# Antibody Fv variants against a UPF0033 domain protein

The target is a UPF0033 domain-containing protein from Candidatus Synechococcus spongiarum. The site comprises one face of a helix, the exposed edge of a neighbouring strand and the loops that flank them.

Target sequence: MGLDLRGVPCPLNAVRCQLAFEKLTVGEGLRVTLDSGEPLESVVRQFLDAGQQVDVEINSEQDATVLVTRLSP

Starting antibody Fv: VH: EVQLVQSGAEVKKPGASVKVSCKASGYTFTDYDIHWVRQAPGQGLEWIGGISPGEPFKYYRRKFQGRVTMTADTSTSTVYMELSSLRSEDTAVYYCARALGGSYDLSSALAYWGQGTLVTVSS VL: DVQVTQSPSSLSASVGDRVTITCRSSQSVTRSNGKKKLSWYLHKPGKAPQLLIYDDSNRFSGVPDRFSGSGSGTDFTLTISSLQPEDFATYYCLQYWSLLRTFGQGTKVEIK

Here is the predicted structure of the unmutated complex.
């Protein structure tokens, strides 16, 4: 399950991540590719603050792929 | 006083795995990220990734995807980095380093360093 | 791919000399709050790297006053105002604008 949000500005990128995340059950993951800097950092903070697992594969200085694993309902 | 003490040198064959430990003391372990950096013989420093021990958060360069695993044990204040499917080009000194700023700051310098762990991969 | 390039690759200098090392990033390392996410490290064989300067110009705790950093845009400079015998080492810059850390290739400072 993947989402490519490169070129999508804040806060729309965060909203789209949240909508996709809400479709997950506990243990499922969402993969999202985001621009580096504030788009990436705000999405990371959003899901960590919500108590979810976050792993980041850094593709380059320009973008990264975030894997969010749902840990709680 | 902040200290990071790493496990001892390892000699491995190609295809094996190595797990390097980094025991932290002198600060609140869960408040700061730990990063991993390596230096191959005759080469410069290469950043591998980082882990936030207080949160389920890890980040790493894509070149290490599927080969690097970072874990933290808060009961012992220890971070581990495991590198699998070893190749001769993985021969390097591996360093752990604590971020200068707390885990809330994702763009922080590397302030305190472990002594390094030599990993040698040879047939 | 974004590059961080140091110059020179090596230099020879005498004790007491003023030494300047430069680091160029192919992209700006300045965040929206104005902080410049570039740091400098000293590394001697067999020892751990040591942080000298962070966020462009701030000396880390315990670092002697002879070390200073400055920069603008993409160009950054480490200056050693009066080289000491213990300053023989390889120096690295590091960019950390986002999660990715990228080291420069290093500058070896040799005593003449």
């Amino acid at each position: 399950m993947g989402l490519d949000l490169r070129g999508v500005p804040c806060p729309l990128n965060a909203v789209r991540c949240q909508l996709a995340f809400e479709k997950l059950t506990v243990g499922e993951g969402l993969r999202v590719t985001l621009d580096s800097g504030e788009p990436l950092e705000s999405v990371v903070r959003q899901f960590l603050d919500a108590g979810q697992q976050v792993d980041v594969e850094i593709n380059s200085e320009q973008d990264a792929t975030v894997l969010v694993t749902r840990l709680s309902p | 006083e902040v200290q990071l003490v790493q496990s001892g040198a390892e000699v491995k064959k190609p295809g094996a795995s190595v797990k390097v430990s980094c025991k932290a003391s002198g600060y609140t372990f869960t408040d700061y990220d730990i990063h991993w950096v390596r230096q191959a013989p005759g080469q410069g420093l290469e950043w591998i990734g980082g882990i936030s021990p207080g949160e389920p958060f890890k980040y790493y360069r894509r070149k290490f995807q599927g080969r690097v695993t970072m874990t933290a044990d808060t009961s012992t204040s220890t971070v581990y980095m495991e590198l699998s499917s070893l190749r001769s080009e993985d021969t390097a000194v591996y360093y752990c380093a604590r971020a200068l700023g707390g885990s809330y700051d994702l763009s922080s310098a590397l302030a305190y360093w472990g002594q390094g762990t030599l990993v040698t991969v040879s047939s | 791919d974004v590059q961080v390039t140091q110059s020179p690759s090596s230099l020879s200098a005498s004790v007491g000399d003023r030494v300047t090392i430069t680091c160029r990033s192919s992209q700006s390392v300045t965040r929206s709050n104005g902080k410049k996410k570039l740091s400098w490290y000293l590394h001697k064989p067999g020892k751990a790297p040591q942080l000298l300067i962070y966020d462009d110009s701030n000396r880390f705790s315990g670092v002697p006053d002879r070390f200073s950093g400055s920069g603008s845009g993409t160009d950054f400079t480490l200056t050693i105002s009066s080289l000491q015998p213990e300053d023989f080492a390889t120096y690295y810059c590091l960019q950390y604008w986002s999660l990715l850390r990228t080291f420069g290739q290093g500058t070896k400072v040799e005593i003449k």

All structures and binding effects described here are computational predictions, and none has been measured. Numbering runs sequentially along each chain and follows no antibody scheme. Binder residues are labelled heavy-chain or light-chain. Each variant is made from, and compared with, the template, meaning the best design so far.

## CDR-H2 and the light-chain loops

Variant 1 combines heavy-chain K58M with light-chain R31E and W97S, and is inferior to the starting template by the score. In CDR-H2, heavy-chain Met58 keeps the backbone hydrogen bonds to target Val54 and Val56 and adds packing on Asp55. In CDR-L1, however, light-chain Glu31 loses the arginine's salt bridge to target Glu41, and in CDR-L3, Ser97 gives up the tryptophan's contact with target Ser36 and Gly37. The light-chain losses are plausible causes, although the edits are not separated.

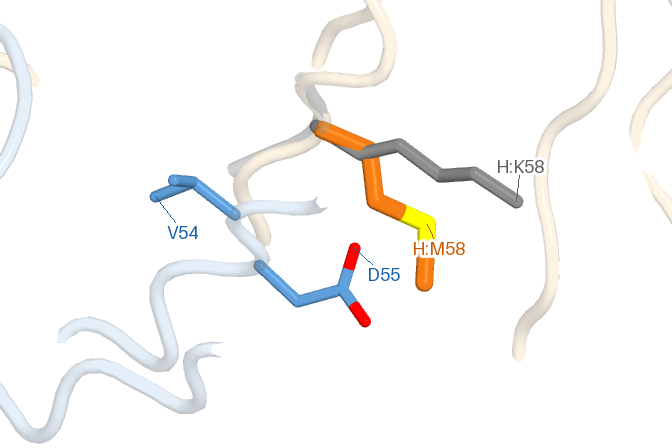
Heavy-chain K58M beside target Val54 and Asp55, with the old side chain gray, the new one orange and target residues blue. Here and below, any dashes link polar atoms that lie close in one sampled model; the text goes by what most predictions agree on, which may be fewer bonds.

Variant 2, carrying heavy-chain E55N with light-chain R31K and L99V, is far inferior by the score. In the template, heavy-chain Glu55 rests on target Leu48, light-chain Arg31 pairs with target Glu41, and light-chain Leu99 lies against target Leu40, Val56 and Ile58. The variant cannot be placed reliably on the target, so which of these interactions suffers is unknown.

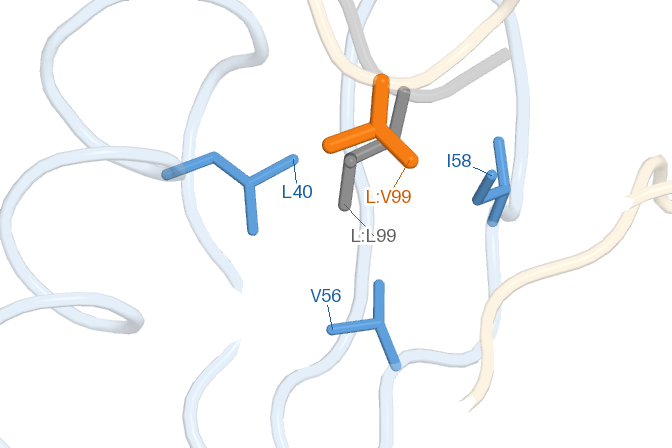
Light-chain L99V with target Leu40, Val56 and Ile58.

Light-chain R31I alone makes variant 3 far inferior by the score. Isoleucine cannot form the salt bridge to target Glu41, and no dependable binding arrangement is predicted. This suggests that the charge pair helps to position CDR-L1 on the helix.

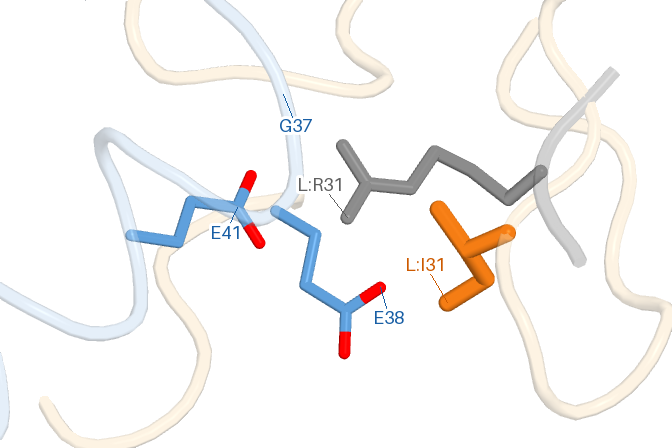
Light-chain R31I near target Gly37, Glu38 and Glu41.

Variant 4, light-chain W97N, is inferior by the score. Tryptophan covers target Ser36 and Gly37, whereas asparagine only grazes Gly37 and Glu41. The adjacent light-chain Ser98 also loses its hydrogen bond to the target Gly37 backbone. A broad ring probably suits this loop because its small residues leave the backbone accessible.

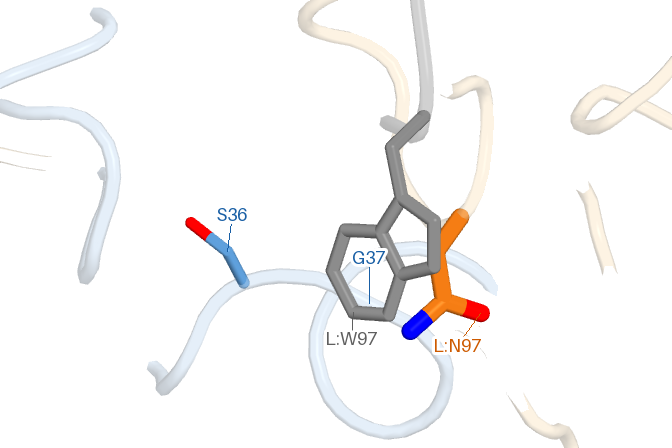
Light-chain W97N beside target Ser36 and Gly37.

With light-chain L99K, variant 5 is far inferior by the score. No reliable complex emerges. Leucine occupies the nonpolar patch of target Leu40, Val56 and Ile58, where lysine would presumably have to bury its charge without a partner.

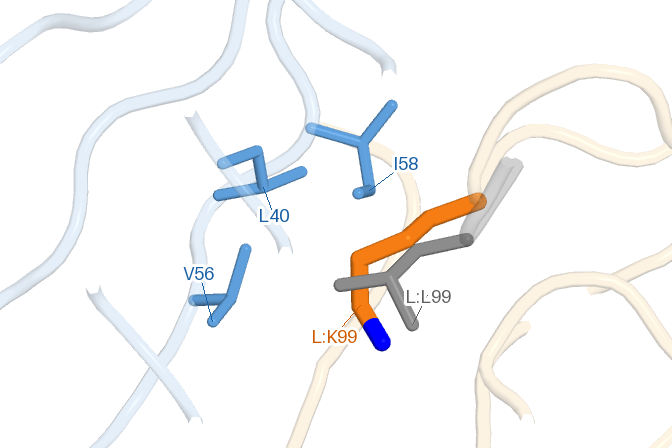
Light-chain L99K with target Leu40, Val56 and Ile58.

Variant 6 joins heavy-chain P56V and K58F to light-chain L99I and is inferior by the score. Heavy-chain Val56 preserves the proline's contacts with target Gln53 and Val54, but heavy-chain Phe58 loses its backbone bond to target Val54. Light-chain Ile99 retains target Leu40 and Ile58 but no longer reaches Val56. Either poorer strand pairing or looser packing could contribute.

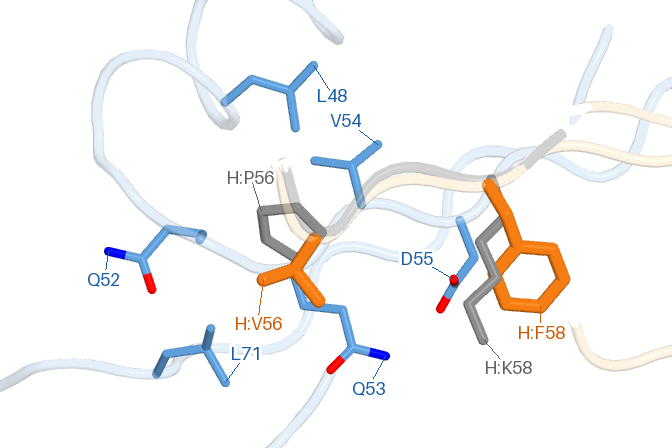
Heavy-chain P56V and K58F near target Leu48, Gln53, Val54 and Asp55.

## The helix face and the adjoining nonpolar patch

Variant 7 introduces heavy-chain L106F in CDR-H3 and is superior by the score. Leucine touches target Glu41, while the larger phenylalanine also reaches Val44, a helical turn away. Nearby, heavy-chain Tyr104 gains packing and a backbone hydrogen bond with target Arg45. Fuller coverage of the helix appears to outweigh a lost salt bridge between heavy-chain Arg62 and target Glu57. The edit enters the template.

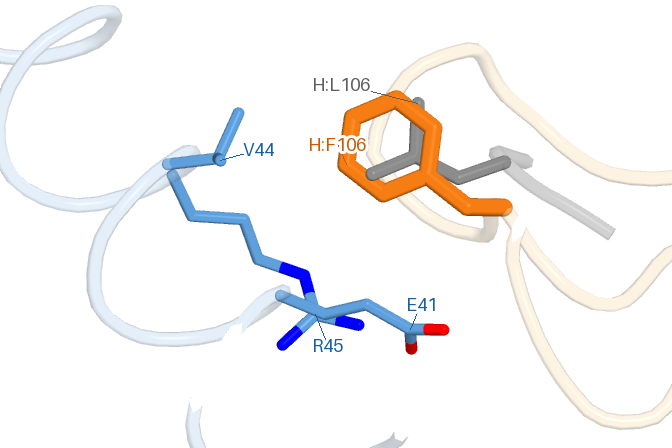
Heavy-chain L106F beside target Glu41, Val44 and Arg45.

On this template, light-chain L99F (variant 8) is inferior by the score. The ring keeps the leucine's contacts with target Leu40 and Ile58 and adds Val44. Elsewhere there are gains along the strand, while heavy-chain Tyr104 stops packing against target Arg45 and light-chain Arg31 leaves target Gly37. These mixed changes do not clearly explain the result.

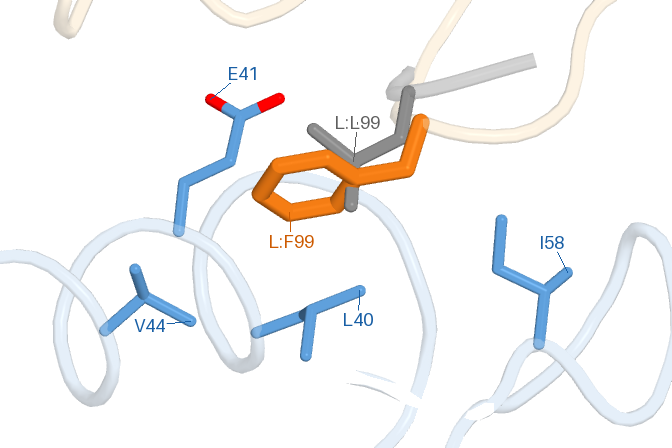
Light-chain L99F among target Leu40, Glu41, Val44 and Ile58.

## CDR-H2 between helix and strand

Variant 9, heavy-chain F57N, is far inferior by the score. Phenylalanine spans target Val44 and Leu48 on the helix and Val54 and Val56 on the strand. Asparagine retains only Leu48, and heavy-chain Glu55 loses its own contact with that residue. A short polar side chain probably leaves this hydrophobic groove poorly filled.

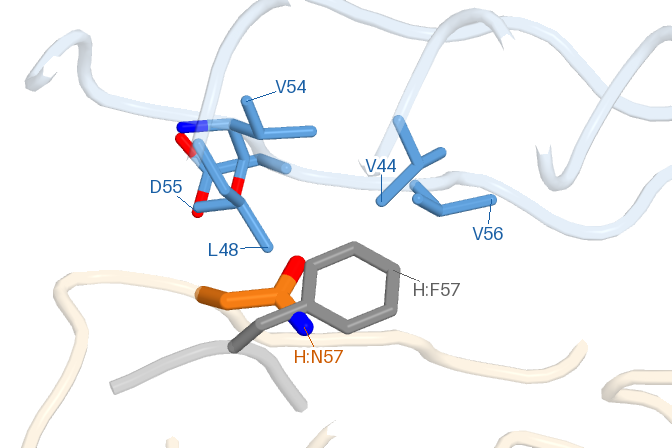
Heavy-chain F57N with target Val44, Leu48, Val54, Asp55 and Val56.

Heavy-chain F57H leaves variant 10 far inferior by the score as well. Histidine reaches target Leu48 and Val54 but misses Val44 and Val56. A ring alone thus seems insufficient when it is smaller and more polar. As in variant 9, a new salt bridge from heavy-chain Lys58 to target Asp55 does not compensate.

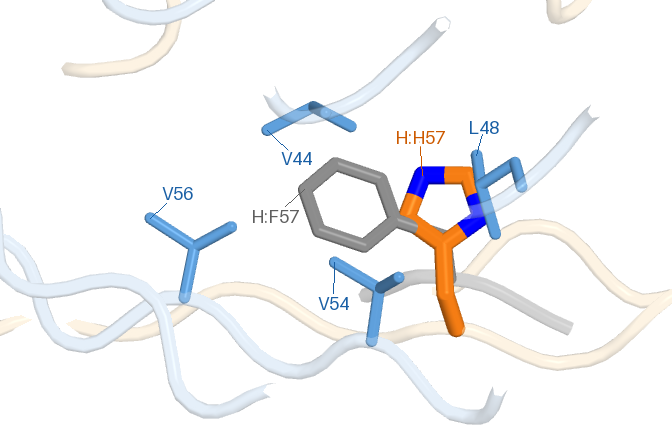
Heavy-chain F57H with target Val44, Leu48, Val54 and Val56.

Variant 11 combines heavy-chain F57L and Y104D with light-chain Q95H, and by the score it is superior. Heavy-chain Leu57 keeps nonpolar contact with target Val44, Leu48 and Val54, though not Val56, and the adjacent heavy-chain Pro56 regains packing on target Gln53 and a backbone bond to Val54. Heavy-chain Asp104 only brushes target Arg45, where tyrosine engaged both Arg45 and Leu48. In CDR-L3, light-chain His95 settles against target Glu61, which glutamine scarcely reached. No single edit can be credited, and all three pass into the template.

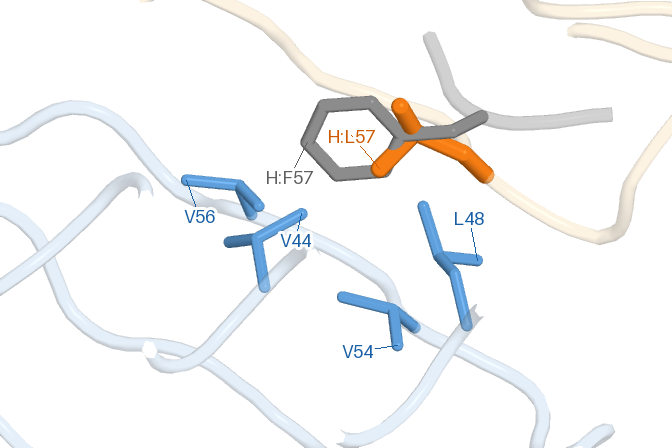
Heavy-chain F57L among target Val44, Leu48, Val54 and Val56.

Variant 12, heavy-chain L57I, is inferior to the new template by the score. Isoleucine keeps target Leu48 but trades Val44 and Val54 for Val56, and heavy-chain Lys58 loses its backbone bond to target Val54. Because the two side chains are similarly hydrophobic, shape is the likely cause: branching close to the backbone may disturb the strand pairing.

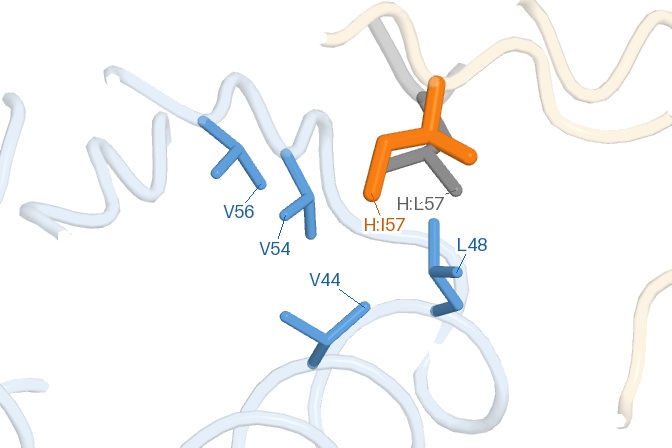
Heavy-chain L57I with target Val44, Leu48, Val54 and Val56.

## CDR-L3 and CDR-H2 along the groove

Light-chain L99V leaves variant 13 about level with the template by the score, and the edit is not retained. In this template leucine touches only target Val56. Valine touches Ile58 instead, and light-chain His95 gains a hydrogen bond to target Glu61. Exchanging one modest nonpolar contact for another apparently costs little.

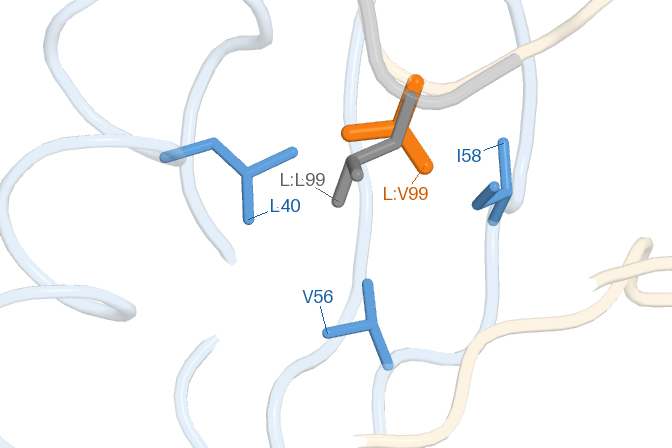
Light-chain L99V beside target Leu40, Val56 and Ile58.

Variant 14 carries heavy-chain L57S with light-chain Q27K and S98K, and is far inferior by the score. In the template, light-chain Gln27 lies against target Glu61 and light-chain Ser98 hydrogen-bonds to it. The variant's placement is too uncertain to show whether either lysine reaches that acid. Replacing the groove-filling leucine with serine fits the earlier poor results for polar residues there, but the lysines may also contribute.

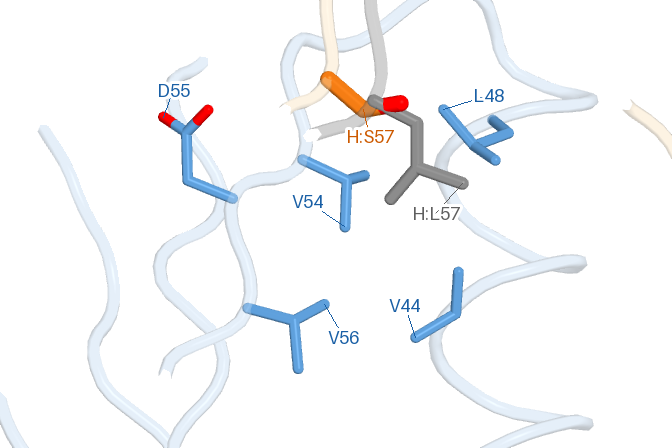
Heavy-chain L57S near target Val44, Leu48, Val54, Asp55 and Val56.

Variant 15 places light-chain L99F on the current template and is superior by the score, so the edit is kept. Phenylalanine exchanges the leucine's contact with target Val56 for Leu40, Val44 and Ile58, linking helix and strand. These are the same contacts it makes in variant 8, where the outcome is the opposite. Heavy-chain residue 57 also touches target Val44, so its change from phenylalanine to leucine may leave more room for the new ring. This remains an inference, since the templates also differ at heavy-chain 104 and light-chain 95.

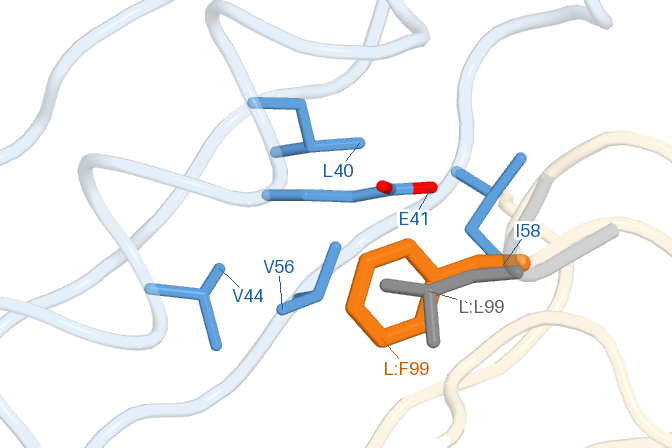
Light-chain L99F among target Leu40, Glu41, Val44, Val56 and Ile58.

Variant 16, with heavy-chain E55W and L57Y and light-chain H95K, is comparable by the score, and the template stands. Heavy-chain Trp55 keeps target Leu48 but forfeits the salt bridge to Arg45 that the glutamate makes in this template. Heavy-chain Tyr57 holds target Leu48 and Val54 without reaching Val44, and light-chain Lys95 hardly meets target Glu61. Backbone bonds to target Val54 also disappear. New contacts may offset these losses, as heavy-chain Lys58 pairs with target Asp55, and heavy-chain Asp104 and Phe106 engage target Arg45.

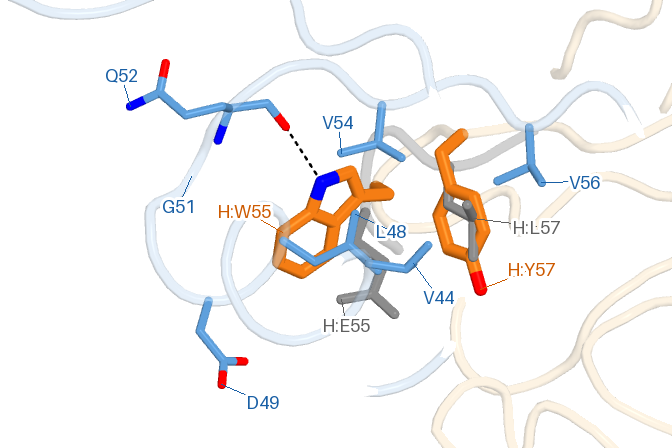
Heavy-chain L57Y and E55W near target Val44, Leu48, Val54 and Val56.

## The whole interface

The best design overall is variant 15, which carries heavy-chain F57L, Y104D and L106F with light-chain Q95H and L99F. It is far superior to the starting design by the score, and its interface is predicted with confidence.

Final antibody Fv: VH: EVQLVQSGAEVKKPGASVKVSCKASGYTFTDYDIHWVRQAPGQGLEWIGGISPGEPLKYYRRKFQGRVTMTADTSTSTVYMELSSLRSEDTAVYYCARALGGSDDFSSALAYWGQGTLVTVSS VL: DVQVTQSPSSLSASVGDRVTITCRSSQSVTRSNGKKKLSWYLHKPGKAPQLLIYDDSNRFSGVPDRFSGSGSGTDFTLTISSLQPEDFATYYCLHYWSFLRTFGQGTKVEIK

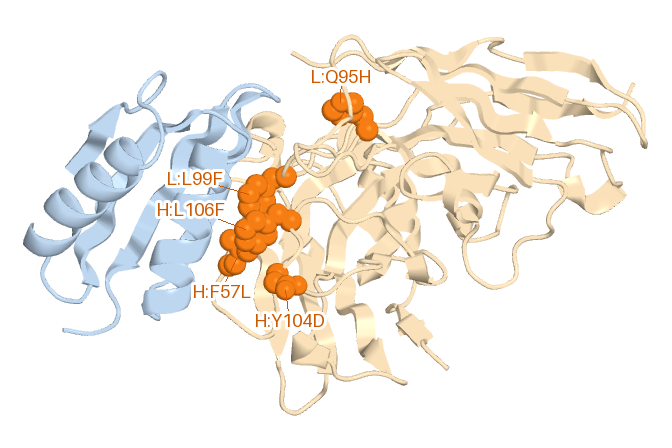
The whole final complex, with the target pale blue, the binder pale orange and the side chains that differ from the start as orange spheres.

The predictions favor a binder that pairs its backbone with the target strand, here through heavy-chain Pro56, Lys58, Tyr60 and Arg62, and fills the adjacent groove with nonpolar side chains. The preferred combination is leucine at heavy-chain 57 with phenylalanine at heavy-chain 106 and light-chain 99, all converging on target Val44. Around this core, the predictions favor light-chain Arg31 opposite target Glu41 and light-chain Trp97 over target Ser36 and Gly37. Light-chain His95 against target Glu61 belongs to the best design, although its separate value is untested.

Predicted binding suffers from small polar residues or isoleucine at heavy-chain 57, lysine at light-chain 99, and loss of light-chain Arg31 or Trp97. Side chains in the groove are best chosen together, because phenylalanine at light-chain 99 is favored in one template and disfavored in another.